Mutations in a minibinder against Vibrio pseudoazurin

The target was pseudoazurin from Vibrio, possibly a single domain of the protein. Its site was a patch of loops rich in methionine and aromatic side chains, with two aspartates among them.

Target sequence: MKKYLLLVSLLLQSTSLIAQEHKIKMLDFGKDGGMVFEPGFIAAEPGDKITFIPTTSGHFVRSSLVPNGATEWLSTMDEEYSITVEKEGVYVYYCPPHLSMAMLGVIQVGKASGKIQVTEKMKSFNRRQIMNKQRIWSYLEQVEWTEK

Starting binder, 70 residues: QIKEMLKRVIEQIIYLIILLKALKKIIKNENSSEEEINIFITVIPKDKSKIKRDIKELIRLIKQEIKENQ

Co-folded model of the target and the binder:
């Protein structure tokens, strides 16, 4: 038997076993109030897939903050939109027409650092929100920071 | 149910007002793209239609409560 055939099989099985899919609904009303992504906070690992489900109409996804080296996000309205998250850190995203209502969410991928810098950037972002202004802070509180 | 539906309808009306004010600002801003304007033109009718649907449901719930309290 050839050793590299066994090695290839193990590598394929390994990658298949560790990747997870996280589904996030785009809703007019949910657990956290009006104009939500649900869940509003998720913890994911590098290699995981994030899928946005257009459960109610009139919504799409744009990134506000991604880790250095990560690709920024932009979907089209009412699109079922999937991405694979590779870079570790904090991702913040929103629905552009509903930003004033704080239609936004937070994803932690692996380890998150730079709490002070993320917090300061999100203060500027929070000024664009008129309703539900505490929502982003309630999601960011769920991030586990490895501040060093 | 009636209190929660009323809160929902009021919130939706406030959101529609905010969307209309945002569209006014976007139209006045010479740097705004037609794509940005078209997003709001598309979303505003959708959000208005949702208000109408939920007002009808609120009316139904109120009528049901009046009947049950008779």
């Amino acid at each position: 038997m050839k050793k590299y055939l066994l090695l290839v099989s193990l590598l394929l099985q390994s990658t298949s076993l560790i990747a997870q899919e996280h589904k996030i609904k785009m809703l007019d009303f949910g657990k956290d109030g009006g104009m939500v992504f649900e869940p509003g906070f998720i913890a994911a690992e590098p290699g995981d897939k994030i899928t946005f489900i257009p459960t109610t109409s009139g919504h799409f996804v744009r990134s506000s903050l991604v880790p250095n080296g990560a690709t920024e996000w932009l979907s089209t309205m009412d699109e079922e939109y999937s991405i694979t998250v590779e870079k570790e850190g904090v991702y913040v995203y929103y629905c552009p027409p509903h930003l004033s209502m704080a239609m936004l969410g937070v994803i932690q991928v692996g380890k998150a650092s730079g709490k002070i810098q993320v917090t300061e950037k999100m203060k500027s972002f929070n000024r664009r929100q008129i309703m539900n202004k505490q929502r982003i802070w309630s999601y960011l509180e769920q991030v586990e920071w490895t501040e060093k | 149910q009636i209190k929660e539906m009323l809160k929902r309808v009021i919130e939706q009306i406030i959101y529609l007002i905010i969307l209309l004010k945002a569209l006014k600002k976007i139209i006045k801003n010479e740097n705004s793209s037609e794509e940005e304007i078209n997003i709001f033109i598309t979303v505003i009718p959708k959000d208005k239609s949702k208000i109408k649907r939920d007002i009808k449901e609120l009316i139904r719930l109120i009528k049901q409560e009046i009947k049950e309290n008779q």

All structures and binding effects here were computed, and only experiments could confirm them.

Two binder helices met the site. On the first, Arg8 and Gln12 lay against target Phe29, while Tyr15, Ile18 and Leu19 gathered around target Met101. On the second, Ile39, Phe40, Thr42 and Val43 covered target Phe60, Met77 and Pro97, and Lys46, Asp47 and Lys50 made polar contacts. Each trial was built on the best design so far, called the baseline.

Trial 1 put leucine in place of both Gln12 and Lys46, and predicted binding was far weaker. Gln12 had rested on target Phe29, and Lys46 had lain along target Met77 while forming a salt bridge with Asp78. Leucine cannot pair with a carboxylate, a plausible cost, but the variant could not be placed reliably on the target.

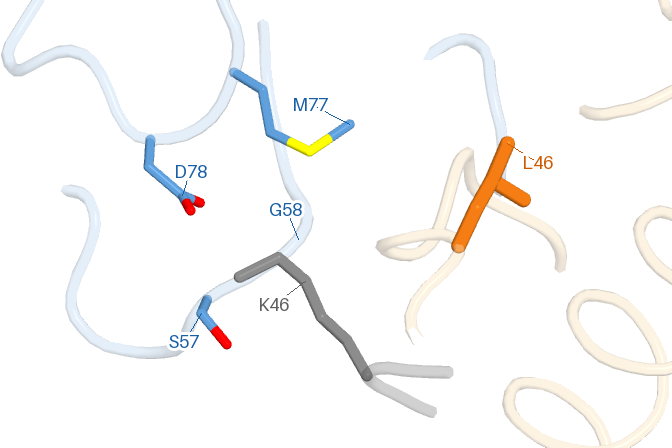
Leucine (orange) in place of binder Lys46 (gray), with target Ser57, Gly58, Met77 and Asp78 in blue. Throughout, dashed lines are the polar contacts of just the one model drawn; the description keeps to bonds found in a majority of the models.

With arginine in place of both Glu11 and Tyr15, the trial 2 design was much less likely to bind, by the model. Glu11 had only grazed the target, whereas Tyr15 had sat against target Gly34, Met35, Met101 and Met131. No dependable pose emerged, though a charged group probably suited those methionines less well than an aromatic ring.

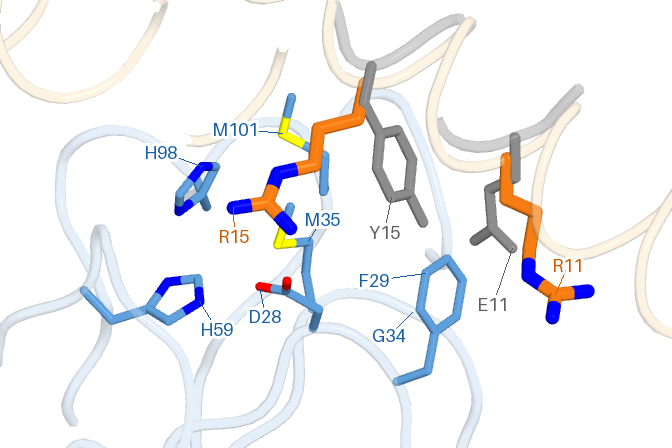
Arginines in place of binder Glu11 and Tyr15, near target Phe29, Gly34, Met35 and Met101.

Trial 3 tried valine in place of Tyr15 and leucine in place of Ile39. Predicted binding weakened sharply. Valine was perhaps too short to span the methionines, and leucine may have altered the fit that Ile39 had against target Phe60 and Pro97. The binder's position was too uncertain to check either idea.

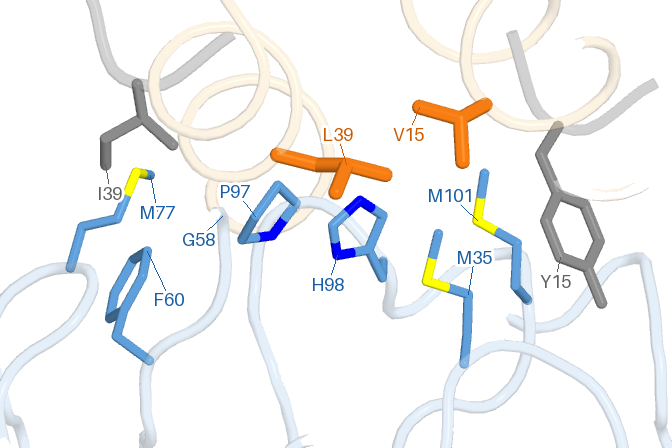
Valine in place of binder Tyr15 and leucine in place of Ile39, with target Met35, Phe60, Pro97 and Met101.

In trial 4, histidine in place of Leu19 and proline in place of Lys52 gave weaker predicted binding. His19 kept leucine's contacts with target His98 and Met101, reached Met35 and hydrogen-bonded to His98. However, the binder shifted, and its Arg8 and Gln12 left target Phe29 as its Ile14 and Tyr15 moved in. Position 52 had no steady contact before or after, but proline may have distorted the second helix.

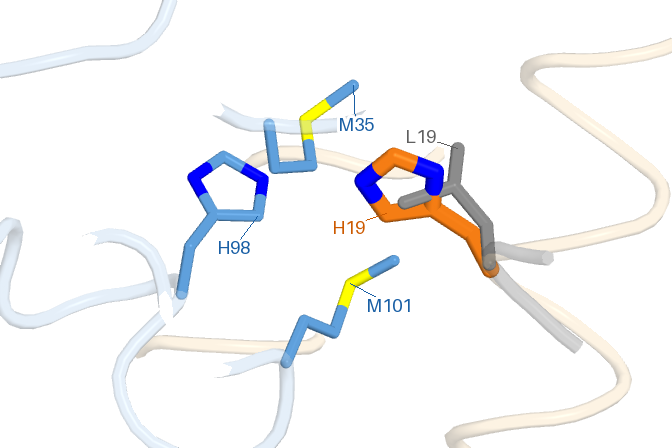
Histidine in place of binder Leu19, beside target Met35, His98 and Met101.

Leucine in place of Tyr15 and asparagine in place of Thr42 made binding much less likely in trial 5, by the model. Thr42 had touched target Met77, and the new contacts could not be established. Leucine is hydrophobic but lacks tyrosine's broad, flat face, so hydrophobicity alone may have been insufficient at position 15.

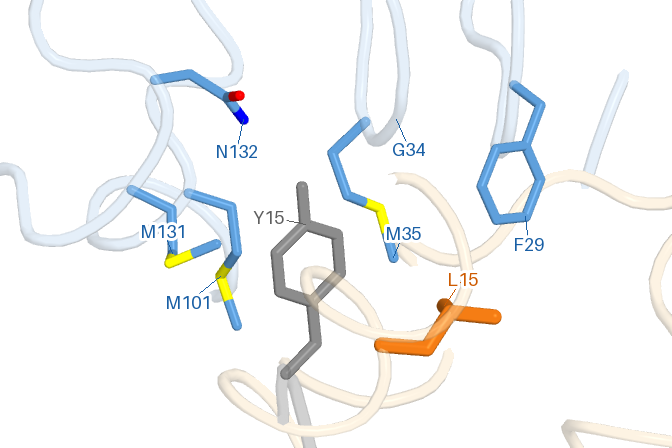
Leucine in place of binder Tyr15, among target Phe29, Met35, Met101 and Met131.

Trial 6 combined isoleucine in place of Tyr15 with valine in place of Ile26, and predicted binding was far weaker. The binder found no convincing position. Since Ile26 had made no lasting target contact and valine was a conservative replacement, losing the ring against the target's methionines seemed the likelier cause.

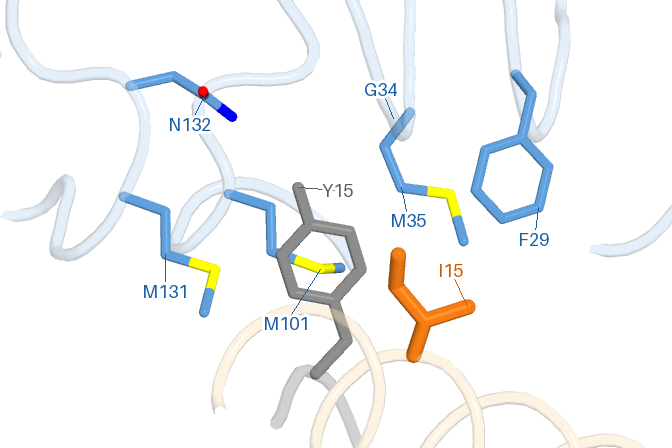
Isoleucine in place of binder Tyr15, with target Gly34, Met35, Met101 and Met131.

Trial 7 put threonine in place of Ile39 and asparagine in place of Asp54. Predicted binding was stronger, and both mutations entered the baseline. Thr39, smaller and more polar but similarly branched, met target Phe60 and Pro97 just as isoleucine had. Position 54 lost a negative charge and remained without a steady partner. These contacts did not explain the gain or show which mutation supplied it.

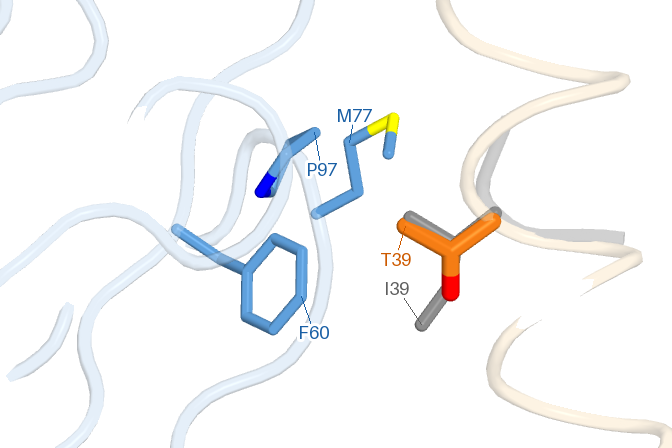
Threonine in place of binder Ile39, near target Phe60, Met77 and Pro97.

Carrying histidine in place of Leu19 and isoleucine in place of Ala22, the trial 8 design was less likely to bind, by the model. His19 added a hydrogen bond to target His98, and Ile22 reached target Met101 and Met131, which alanine had not. The pose moved, however, separating binder Ile14 and Tyr15 from target Met131, and binder Arg8 from target Phe29. The new contacts may have displaced more useful ones.

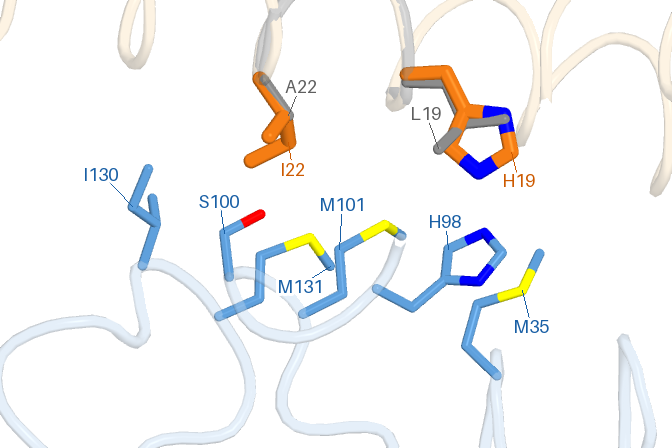
Histidine in place of binder Leu19 and isoleucine in place of Ala22, with target His98, Met101 and Met131.

In trial 9, serine in place of Glu11 and histidine in place of Leu19 strengthened predicted binding, and both were carried forward. Ser11 settled against target Phe29, which glutamate had only brushed. His19 kept the packing against target His98 and Met101 and hydrogen-bonded to the backbone of Pro97, something leucine's side chain cannot do. Binder Lys46 also gained target Ser57 and Gly58, although Tyr15 lost target Gly34, Ile18 lost target Met131, and Asp47 lost its hydrogen bond to target His98. Histidine had accompanied weaker predictions in trials 4 and 8, both with shifted poses, so its value probably depended on the accompanying mutation, or serine supplied the gain.

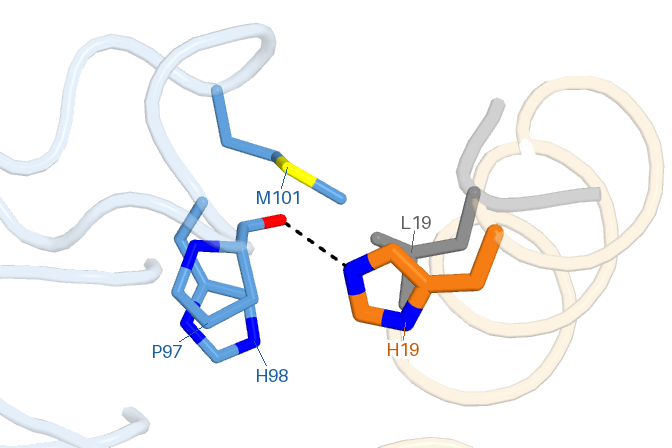
Histidine in place of binder Leu19, beside target Pro97, His98 and Met101.

Trial 10 tried leucine in place of Lys46 and lysine in place of Ile55. By the model, binding became far less likely. No trustworthy pose was found, but leucine necessarily removed the salt bridge to target Asp78, as in trial 1. Ile55 had lain outside the interface, where a new charge might also have disturbed the binder's own packing.

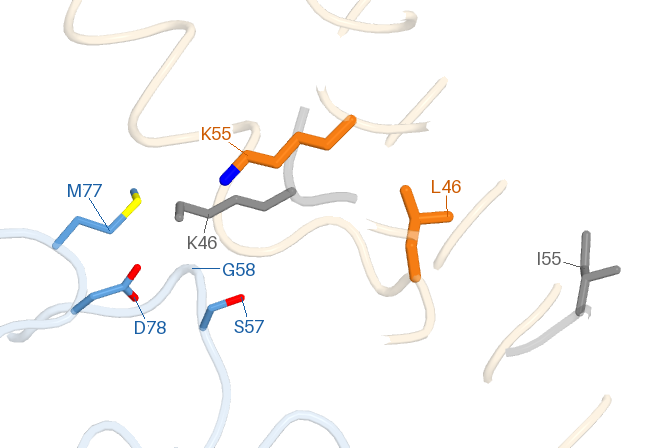
Leucine in place of binder Lys46 and lysine in place of Ile55, with target Met77 and Asp78.

Leucine in place of Ile18 and alanine in place of Lys50 left predicted binding much weaker in trial 11. Leu18 retained target Met101 and Ile130 and added Met131. Lys50 had formed a salt bridge with target Asp28 and a hydrogen bond to the backbone of target Ser57, whereas alanine scarcely reached Asp28. Losing those polar links was a likely cause, though binder His19 also slipped from target His98 and Met101 onto Pro97.

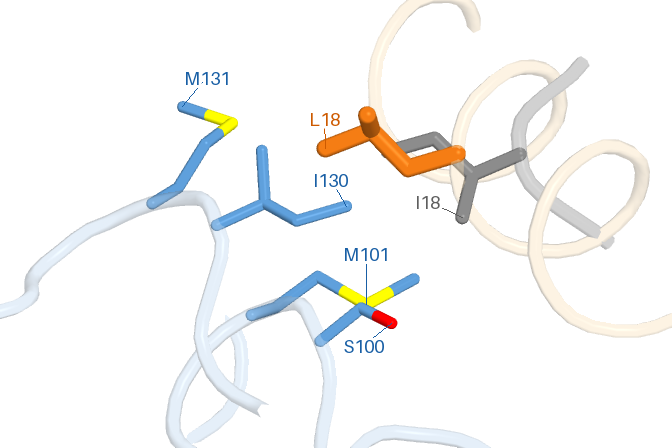
Leucine in place of binder Ile18, near target Ser100, Met101, Ile130 and Met131.

Trial 12 introduced isoleucine in place of Glu4 and proline in place of Glu30. Predicted binding was about the same, and the baseline stood. Neither position engaged the target before or after. This proline fell in a loop, which probably accommodated it more easily than a helix would.

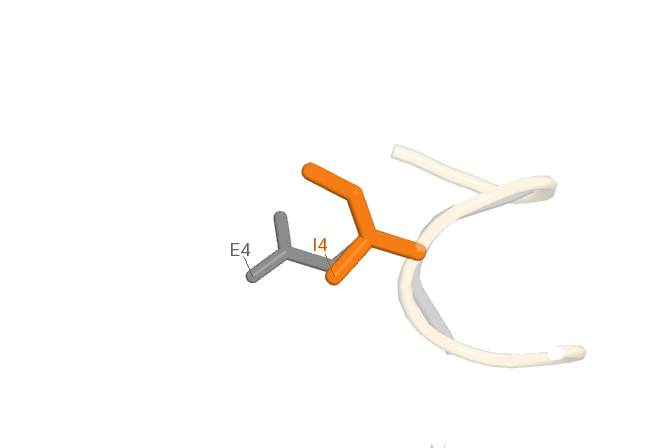
Isoleucine in place of binder Glu4, with no target residue close enough to draw.

With serine in place of Tyr15 and arginine in place of Lys46, trial 13 gave far weaker predicted binding. Arg46 preserved lysine's contacts, including the salt bridge to target Asp78. Ser15 hydrogen-bonded to target His98 but gave up tyrosine's packing against Phe29, Met35, Met101 and Met131, and binder Ser11 and Gln12 came off target Phe29. The missing ring therefore looked more costly than the exchange of positive side chains.

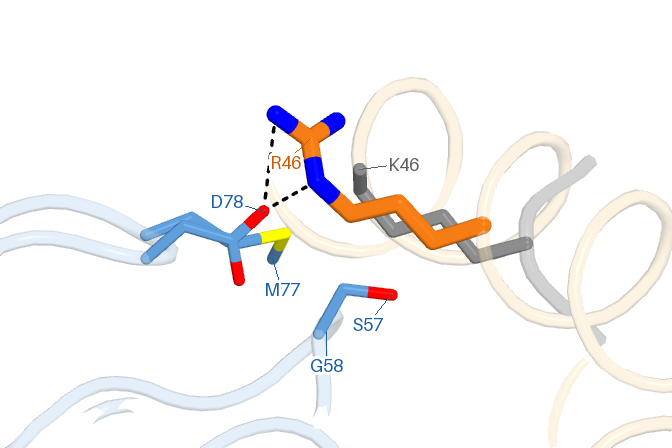
Arginine in place of binder Lys46, with target Ser57, Gly58, Met77 and Asp78.

Trial 14 put alanine in place of Met5 and glutamate in place of Lys7, leaving the design about as likely to bind, by the model. Both first-helix positions stayed out of steady contact, which probably explained why a shorter side chain and a reversed charge mattered so little. Neither mutation was kept.

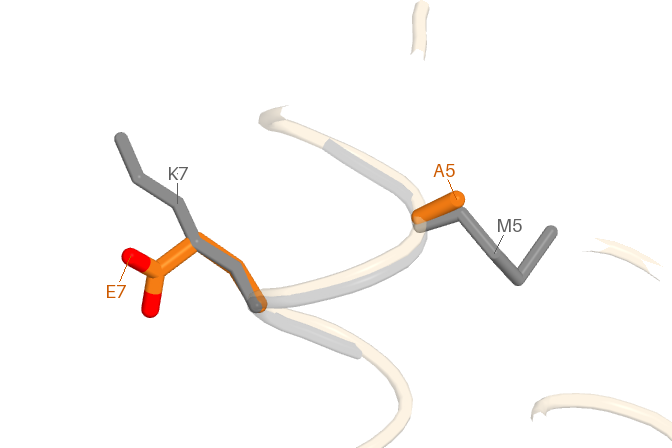
Alanine in place of binder Met5 and glutamate in place of Lys7, with no target residue nearby.

In trial 15, isoleucine in place of Ala22 and leucine in place of Ile26 left predicted binding essentially unchanged, and neither was adopted. The original residues had made no steady target contact. Ile22 now just grazed target Ser100, without the methionine contacts seen in trial 8, and Leu26 gained no partner, so the interface was little altered.

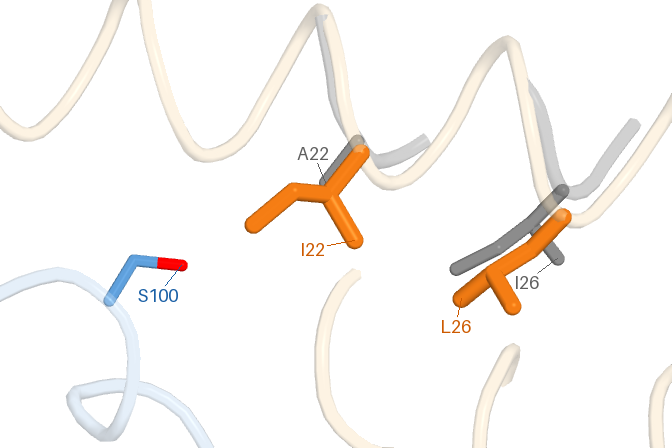
Isoleucine in place of binder Ala22 and leucine in place of Ile26, with target Ser100.

Methionine in place of both Arg8 and Tyr15 made the trial 16 design much less likely to bind, by the model. Met8 lost arginine's contact with target Phe29. Met15 touched target Asp28, Phe29 and Met35 but no longer reached Met101 or Met131. The binder shifted, its Ser11 and Gln12 leaving target Phe29 and its Ile18 leaving target Met101. A flexible chain may have been unable to hold the helix as the ring had.

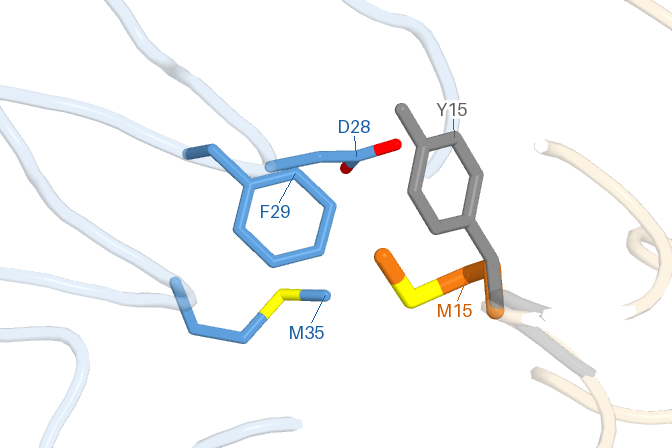
Methionine in place of binder Tyr15, near target Asp28, Phe29 and Met35.

The best design overall came from trial 9, with predicted binding far stronger than at the start. It carried serine in place of Glu11, histidine in place of Leu19, threonine in place of Ile39 and asparagine in place of Asp54, and its interface was modelled with confidence.

Final binder: QIKEMLKRVISQIIYLIIHLKALKKIIKNENSSEEEINTFITVIPKDKSKIKRNIKELIRLIKQEIKENQ

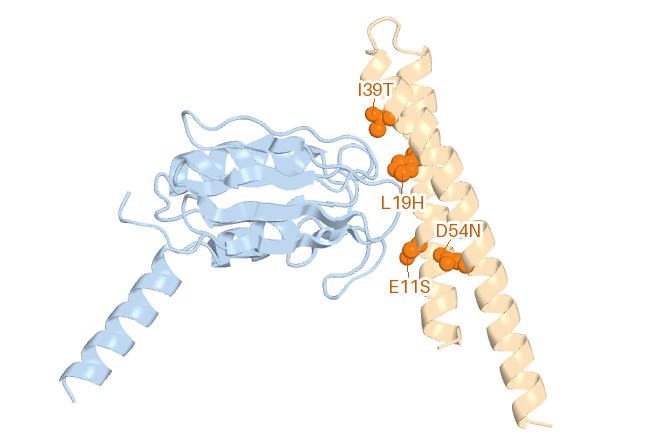
The final complex, with the target pale blue, the binder pale orange and side chains changed from the start as orange spheres.

The predictions favored a binder with a broad aromatic side chain at position 15, spanning target Phe29, Met35, Met101 and Met131. They also favored long, positive side chains at binder positions 46 and 50, paired with target Asp78 and Asp28 respectively. Every variant that lost the tyrosine or either charge had far weaker predicted binding, although each carried a second mutation and no other aromatic was tried at 15.

Around these anchors, the favored binder set Arg8, a small Ser11 and Gln12 against target Phe29, with Gln12 also hydrogen-bonding to target Asp28. Its hydrophobic Ile18 met target Met101 and Ile130, and its Thr39, Phe40, Thr42 and Val43 offered uncharged packing to target Phe60, Met77 and Pro97. Histidine at binder position 19 was favored only alongside Ser11, where it bonded to the target backbone. The predictions argued against small, aliphatic or charged replacements for Tyr15, against removing either salt bridge and, more tentatively, against proline within a helix or new contacts that pulled the first helix out of position.